The target is a DUF559 domain-containing protein from Propionibacterium freudenreichii.

Target sequence: MTLPGVESALESRYVRNVVRDHGLPEGERQVWLGRTRVDCLIPEYGLIIELDGRAHHEHRRFRDMGRDNANLVDRGLVTLRYGWHDVATRPCSVARQLASILHRRGWDGSPRPCKRCRQPGPQLH

Starting nanobody, numbered sequentially along the chain: QVQLQESGGGLVQAGDSLRLSCAASGRTDNIIQRGWFRQAPGKEREFVAGIGRSPSVTHYADFVKGRFTISRDNVKNTVYLQMNSLKPEDTAVYYCAAFRYNPEYDPDDDNQYWGQGTQVTVSS

This is the structural model for those sequences.
């Protein structure tokens, strides 16, 4: 493994366990919007995915919400935030939420089930 | 790096329709959002409508209330704003905008590009 830091591991897990395992659009990783680098951008649907499961959650969340609102107003982008626990422990739920948002924004695909998705249960939506 | 040219503004009466166009040229790869903003005299510029790379990805300011529709023609690299049921309060200079992303940082490019504006005047 040559990836630097824990944030790279979270991105790799998101791409594998949320996106690829469920057939979702992959987007572009680690791209620049002016002076701001974002973790993942799905440009066709105007979505920013931020993966921040590590540090001082409460203070970072408040500051990040301000940044997310500016992206919406200035660039028409919507930011979805997922933490380590979301991606590592509930990847199927994250994939379903993301697929639902993608559909509302014009995606015409369908998420594929992974092994964990085959568990029986109600799909609350 | 991106040049934007608006057209279609003018003087109309309340209740009329008007269609604005915004053609883009230059480095148009990696544009993620095109949109319209407006600025009335003495007021701050405000968002009107935006459209993503997918034509079905649209969003509107609340004051639009279904009166305006944004669309795009990817062959002509042009974005349109169809404005129906115009009101005097829609009088403003309308600016089109384009927003890009870069895989590499460029300190000389804030990835925001603006047209020169087109005047829309709605009289009663």
């Amino acid at each position: 493994m040559t990836l630097p830091g824990v944030e790279s591991a979270l991105e790799s897990r998101y791409v594998r366990n949320v996106v690829r395992d469920h057939g979702l659009p992959e987007g572009e990783r680690q791209v620049w919007l002016g002076r701001t680098r974002v973790d993942c951008l799905i440009p066709e649907y105007g979505l920013i995915i931020e993966l921040d499961g590590r540090a001082h959650h409460e203070h970072r969340r408040f500051r990040d919400m301000g940044r997310d609102n500016a992206n919406l107003v200035d660039r028409g982008l919507v930011t979805l935030r997922y933490g380590w626990h979301d991606v590592a422990t509930r990847p199927c739920s994250v994939a379903r939420q993301l697929a639902s948002i993608l559909h509302r924004r014009g995606w015409d695909g369908s998420p594929r089930p992974c092994k964990r998705c085959r568990q029986p249960g109600p799909q609350l939506h | 790096q991106v040049q934007l040219q608006e057209s279609g503004g003018g003087l109309v009466q309340a209740g009329d329709s008007l269609r604005l166009s915004c053609a883009a040229s230059g480095r148009t790869d990696n544009i993620i959002q095109r949109g319209w903003f407006r600025q009335a005299p003495g007021k701050e510029r405000e968002f009107v409508a935006g459209i993503g790379r997918s034509p079905s990805v649209t969003h509107y300011a609340d004051f639009v209330k279904g009166r305006f529709t944004i669309s795009r023609d990817n062959v002509k690299n042009t974005v349109y704003l169809q404005m129906n049921s115009l009101k005097p309060e829609d009088t403003a200079v309308y600016y089109c905008a384009a927003f890009r992303y870069n895989p590499e940082y460029d300190p000389d490019d804030d990835n925001q590009y603006w047209g020169q504006g087109t005047q829309v005047t709605v009289s009663s």

All structures and outcomes here are computed predictions, not laboratory measurements.

## Mutant 1: R100→L and N102→F

The R100→L and N102→F changes are predicted to reduce affinity sharply. Both sit in CDR3 of the starting design, our first template. R100 only grazes target W32 and L33, while N102 makes a backbone-to-backbone hydrogen bond with target W32. The mutant has no reliable docked position. Two polar side chains become hydrophobic at once, so neither can be blamed alone, and the template stays.

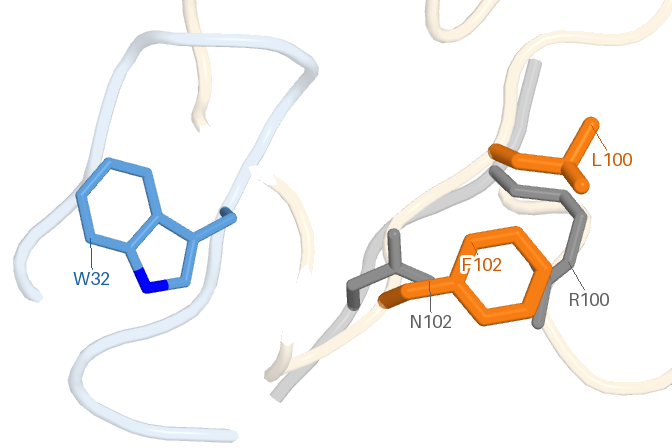
R100→L and N102→F near target W32, overlaid on the template's pose, with old side chains in gray, new ones in orange and target residues in blue. In every panel, a dashed line is a polar contact in that particular model; some don't hold up in repeat predictions, and the text doesn't count them.

## Mutant 2: F99→L

Once F99→L is made, the binder is expected to grip the target far more loosely than the template does. In CDR3, F99 lies against target D74 and R75, at the end of a helix. With leucine, no convincing complex forms. Leucine is still hydrophobic, so the likely loss is the broad, flat ring, a shape well suited to lying along an arginine. F99 is kept.

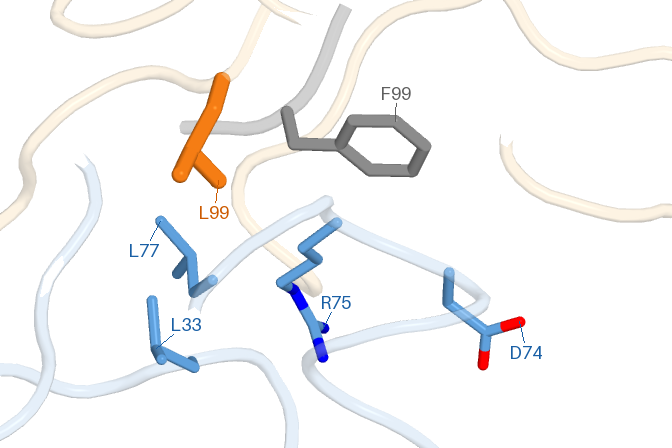
F99→L with target L33, D74, R75 and L77.

## Mutant 3: Y101→S

Computationally, Y101→S weakens binding by a wide margin. This CDR3 tyrosine rests on target E28, V31, L41 and P43, a mostly nonpolar patch. Serine keeps a hydroxyl but has no ring to cover that surface, which probably explains why the mutant finds no dependable pose. Y101 stays.

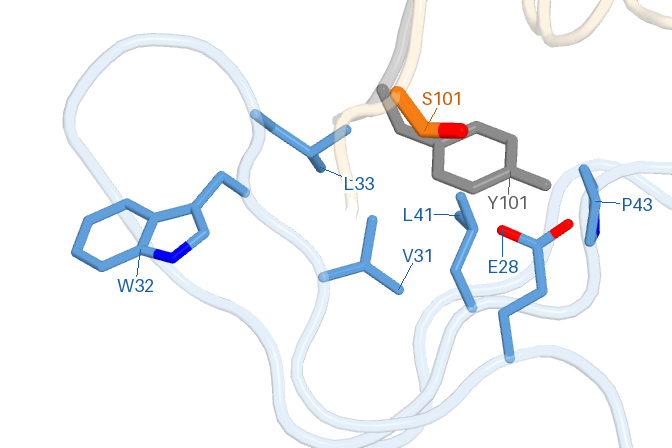
Y101→S with target E28, V31, W32, L33, L41 and P43.

## Mutant 4: D110→S and N111→Y

Here D110→S and N111→Y are examined together, and predicted binding is greatly diminished. Late in CDR3, D110 brushes target G34 and R75, and N111 sits against target G34. The mutant loses a negative charge, gains a bulky ring and no longer docks convincingly. The modest original contacts don't explain so large a drop, and neither change is kept.

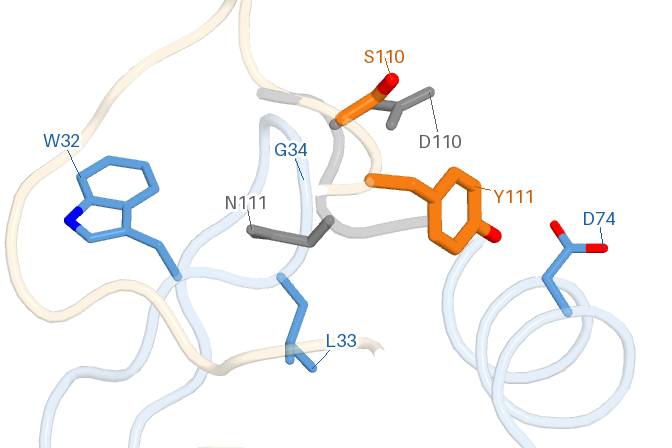
D110→S and N111→Y with target W32, L33, G34 and D74.

## Mutant 5: P107→S

Against the template, P107→S is predicted to make a much poorer binder. P107 has no consistent contact with the target, yet the serine mutant lacks a reliable pose. Proline restricts the backbone, so it may hold CDR3 in a useful shape, though the contacts can't show that. The proline remains.

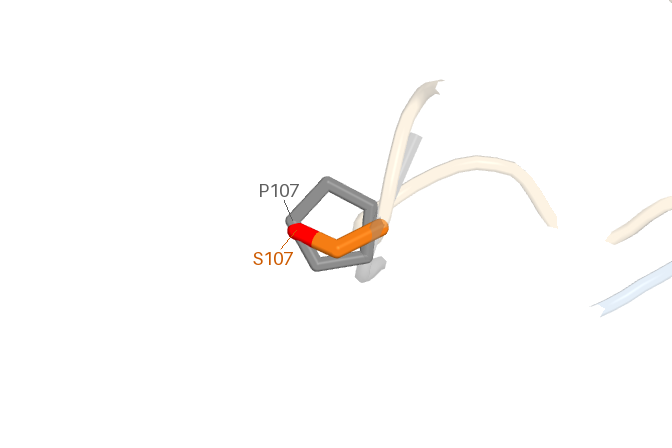
P107→S, with no target residue close enough to draw.

## Mutant 6: G52→M and N102→F

The G52→M and N102→F changes enhance predicted affinity. G52, in CDR2, makes no lasting contact, whereas M52 reaches target G46, G76 and L77. Glycines leave room on a protein surface, and a flexible, nonpolar methionine plausibly fills it while meeting the leucine. F102 keeps the backbone hydrogen bond to target W32, which needs no particular side chain.

Elsewhere, binder F99 and N111 pick up target L33. Binder F47 takes over from F99 at target D74, and binder V57 leaves target Y45. The new contacts point toward M52, but the gain belongs to the pair. N102→F is evidently acceptable in this company, unlike in mutant 1. Both changes enter the template.

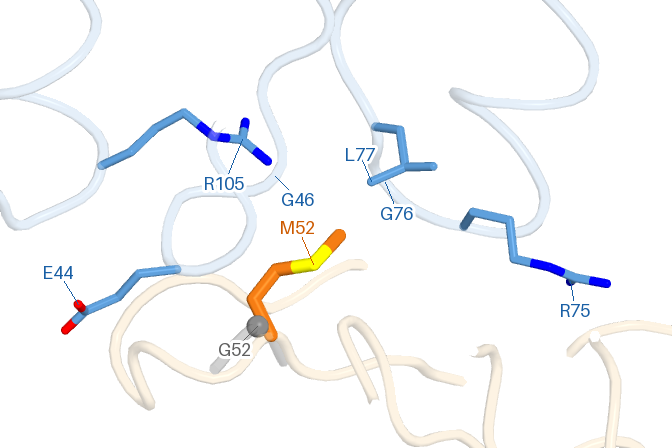
G52→M with target E44, G46, R75, G76, L77 and R105.

## Mutant 7: S56→K and R100→T

With S56→K and R100→T, the binder is expected to grip about as tightly as the template. In CDR2, S56 skims target R105 and G106, and the longer lysine settles against G106. T100 touches target W32 and L33 as lightly as the arginine does. Binder Y101 gains a hydrogen bond to target E28, while binder N111 loses one to the backbone of target W32. Both mutated positions seem peripheral, although opposing effects could cancel. The template is unchanged.

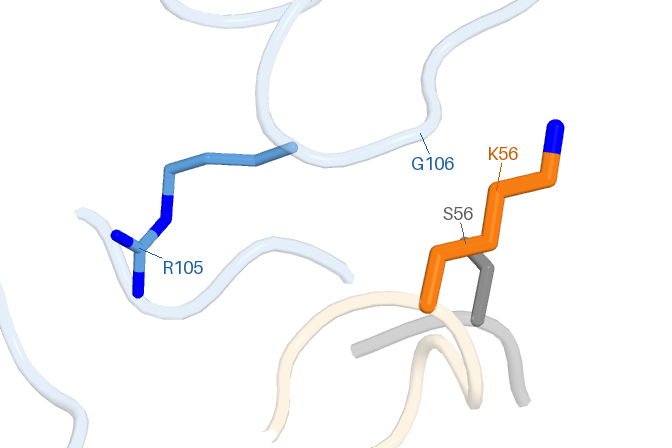
S56→K with target R105 and G106.

## Mutant 8: M52→G and S56→A

In the calculations, M52→G and S56→A weaken binding severely, and no credible pose remains. Glycine removes the side chain that meets target G46, G76 and L77, while alanine removes a hydroxyl only loosely near target R105 and G106. Losing methionine is the likelier cause, and retaining F102 doesn't rescue the mutant. Still, the pair can't be separated here, and both are dropped.

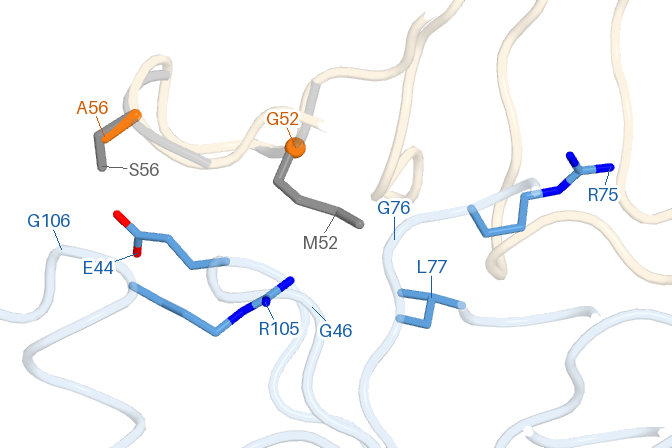
M52→G and S56→A overlaid on the template's pose, with target E44, G46, R75, G76, L77, R105 and G106.

## Mutant 9: M52→S

Now M52→S is examined alone, and modelled binding is strongly diminished. The complex again becomes uncertain, this time with position 52 isolated. Serine is short and polar, and presumably can't reach across to target G46, G76 and L77. This template depends on M52, which stays.

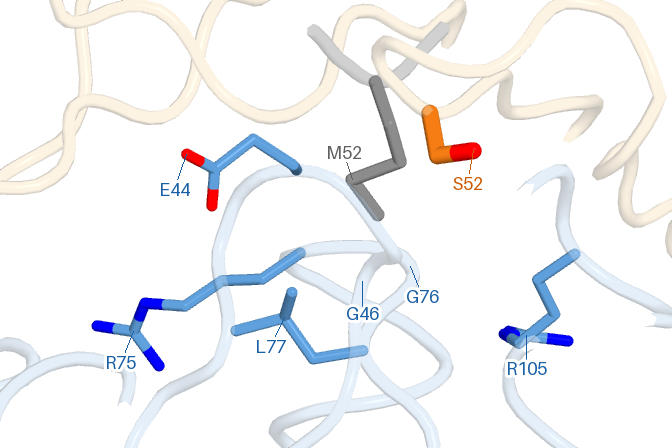
M52→S with target E44, G46, R75, G76, L77 and R105.

## Mutant 10: Y105→I

Compared with the template, Y105→I is predicted to leave binding essentially unchanged. In CDR3, Y105 lies against target W32 and R35, while isoleucine keeps only a slight touch on W32. Binder S56 gains a hydrogen bond to the backbone of target R105, and binder F47 loses target D74. The ring's contacts look dispensable, at least when another hydrophobic residue replaces it. With no clear gain, Y105 is retained.

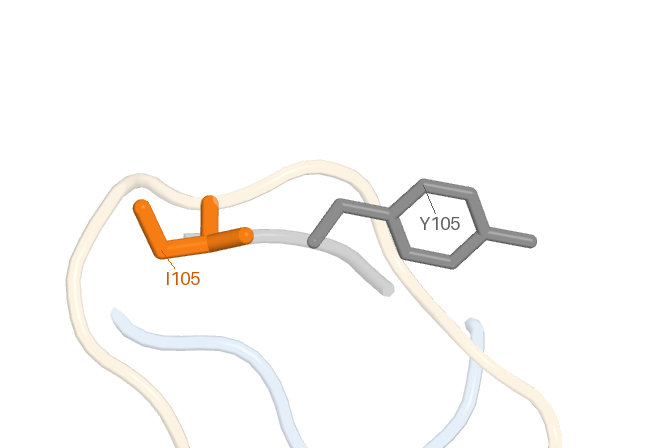
Y105→I with the old binder overlaid on the new pose and no target residue close enough to draw.

## Mutant 11: Y101→N

The Y101→N change is predicted to reduce affinity drastically. Tyrosine's contacts with target E28, V31, L41 and P43 give way to no trustworthy pose. Asparagine is larger than serine and can hydrogen bond, but it fares similarly, suggesting that this patch needs broad nonpolar coverage. Y101 stays.

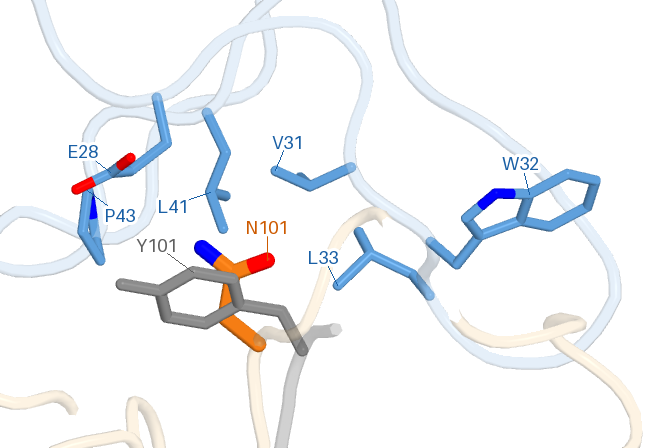
Y101→N overlaid on the template's pose, with target E28, V31, W32, L33, L41 and P43.

## Mutant 12: I32→V

Once I32→V is made, the binder is expected to grip more tightly than the template does. In CDR1, I32 contacts target L41, P43 and L77. Valine, one carbon smaller, keeps L41 and P43 and gives up L77. Binder Y101 adds target L33, binder S56 hydrogen bonds to the backbone of target R105, and binder F47 loses target D74.

Binder M52 also touches target L77, so trimming position 32 may ease crowding and let the neighboring loops settle. That is an inference, but it shows how a residue can touch less while the design improves. V32 joins the template.

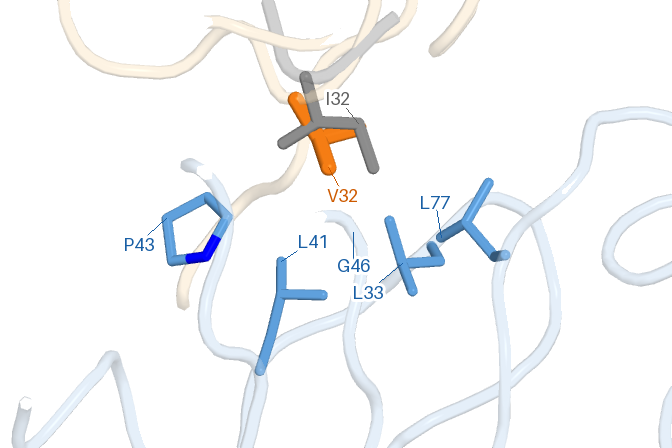
I32→V with target L33, L41, P43, G46 and L77.

## Mutant 13: D110→S and N111→Y

Computed on the current template, D110→S and N111→Y leave binding about the same. Neither D110 nor S110 holds a contact with the target. Y111 still sits against target G34 but lacks asparagine's hydrogen bond to its backbone. Binder Q112 gains a hydrogen bond to target R75, perhaps compensating.

This pair is very costly in mutant 4, so its effect depends on the background, possibly because the improved interface has more support elsewhere. It brings no advantage and is not adopted.

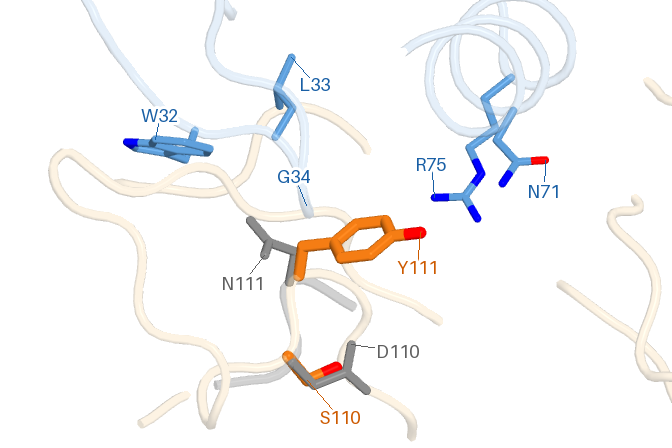
D110→S and N111→Y with target W32, L33, G34, N71 and R75.

## Mutant 14: Y105→D

Here Y105→D is examined, and predicted binding is diminished. Tyrosine's packing with target W32 and R35 shrinks to a glancing contact with W32, and the binder shifts. Binder Q33 trades its hydrogen bond to the backbone of target R75 for one to that of target L72. Binder Q33 and F37 now pack against L72, while binder F99 loses target R75.

An acid might seem a natural partner for target R35, but no salt bridge appears. Isoleucine loses the same packing without a penalty on the previous template, so aspartate's charge or small size is the likelier problem. Y105 stays.

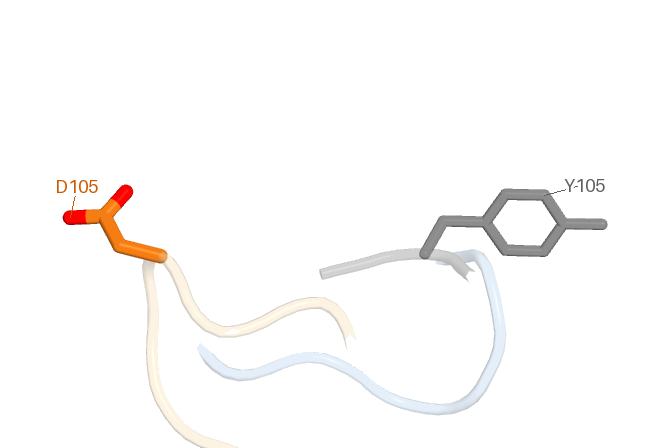
Y105→D with the old binder overlaid on the new pose and no target residue close enough to draw.

## Mutant 15: Y101→S

Against the current template, Y101→S is predicted to give a far poorer binder. Tyrosine now covers target L33 as well as E28, V31, L41 and P43, and serine again leaves no reliable complex. The improvements elsewhere don't make up for this ring, so it is kept.

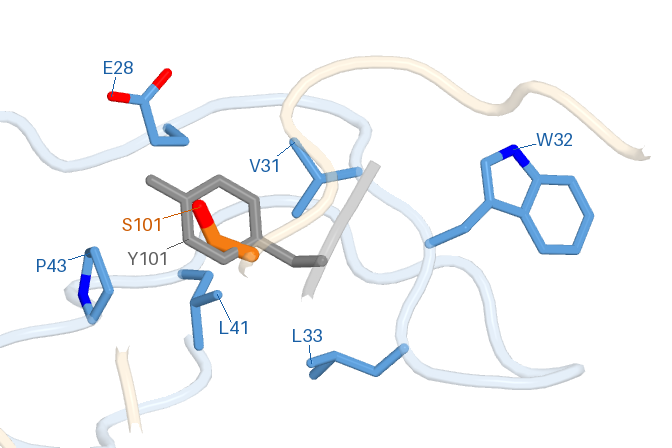
Y101→S overlaid on the template's pose, with target E28, V31, W32, L33, L41 and P43.

## Mutant 16: P103→T

The P103→T change is roughly neutral for predicted affinity. In CDR3, P103 lightly touches target Q30 and W32, and threonine adds an equally light touch on target V31. Binder Q112 gains a hydrogen bond to target R75, while binder Y101 loses target L33. This proline appears less important to the loop than P107 is in the starting design. The template stays.

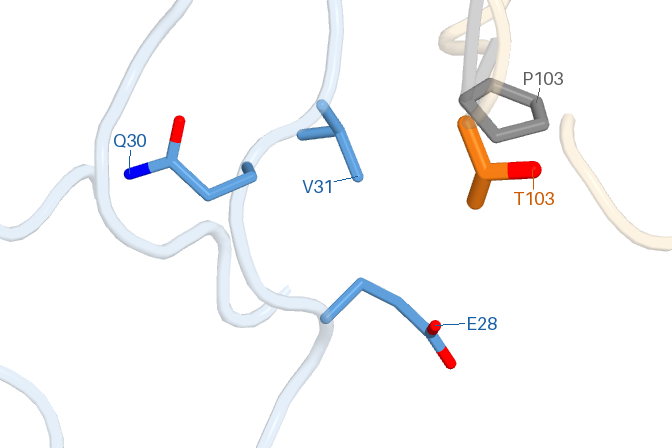
P103→T with target E28, Q30 and V31.

## What the predictions favor

The best design is mutant 12, carrying I32→V, G52→M and N102→F. It is predicted to bind far better than the start, though its modelled interface is only moderately certain.

Final sequence: QVQLQESGGGLVQAGDSLRLSCAASGRTDNIVQRGWFRQAPGKEREFVAGIMRSPSVTHYADFVKGRFTISRDNVKNTVYLQMNSLKPEDTAVYYCAAFRYFPEYDPDDDNQYWGQGTQVTVSS

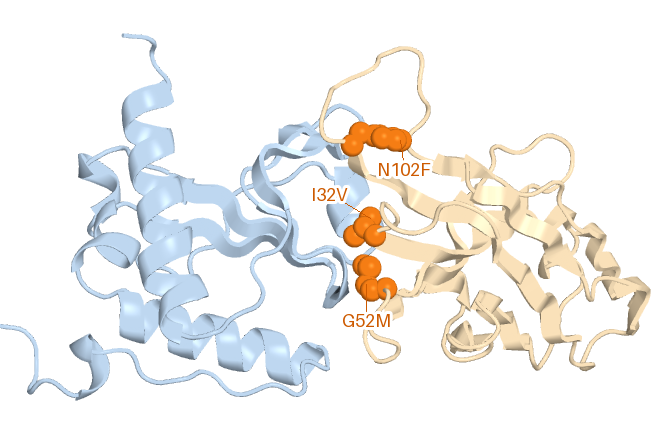
The final complex, with the target in pale blue, the binder in pale orange and side chains that differ from the start as orange spheres.

The predictions favor well-fitted nonpolar side chains at the center of the interface. Binder Y101 supplies a large ring over target E28, V31, L33, L41 and P43, and F99 supplies another against target L33, L72 and R75. Binder position 52 suits a long, flexible methionine reaching target G46 and L77, while position 32 prefers valine to isoleucine beside target L41 and P43.

Hydrogen bonds to the target's backbone surround this core. Binder R53 and S54 bond to target E44, binder F102 to target W32, and binder Q33 and H59 to target R75 and D74, respectively. Apart from position 102, these residues are untested. Binder positions 56, 100, 103, 110 and 111 accept some changes on the improved templates, without a predicted gain.

The changes to avoid are small polar residues at binder position 101, leucine at 99, serine or glycine in place of M52, and aspartate at 105, where tyrosine or isoleucine serves. The predictions also favor keeping P107, even though it makes no steady contact with the target.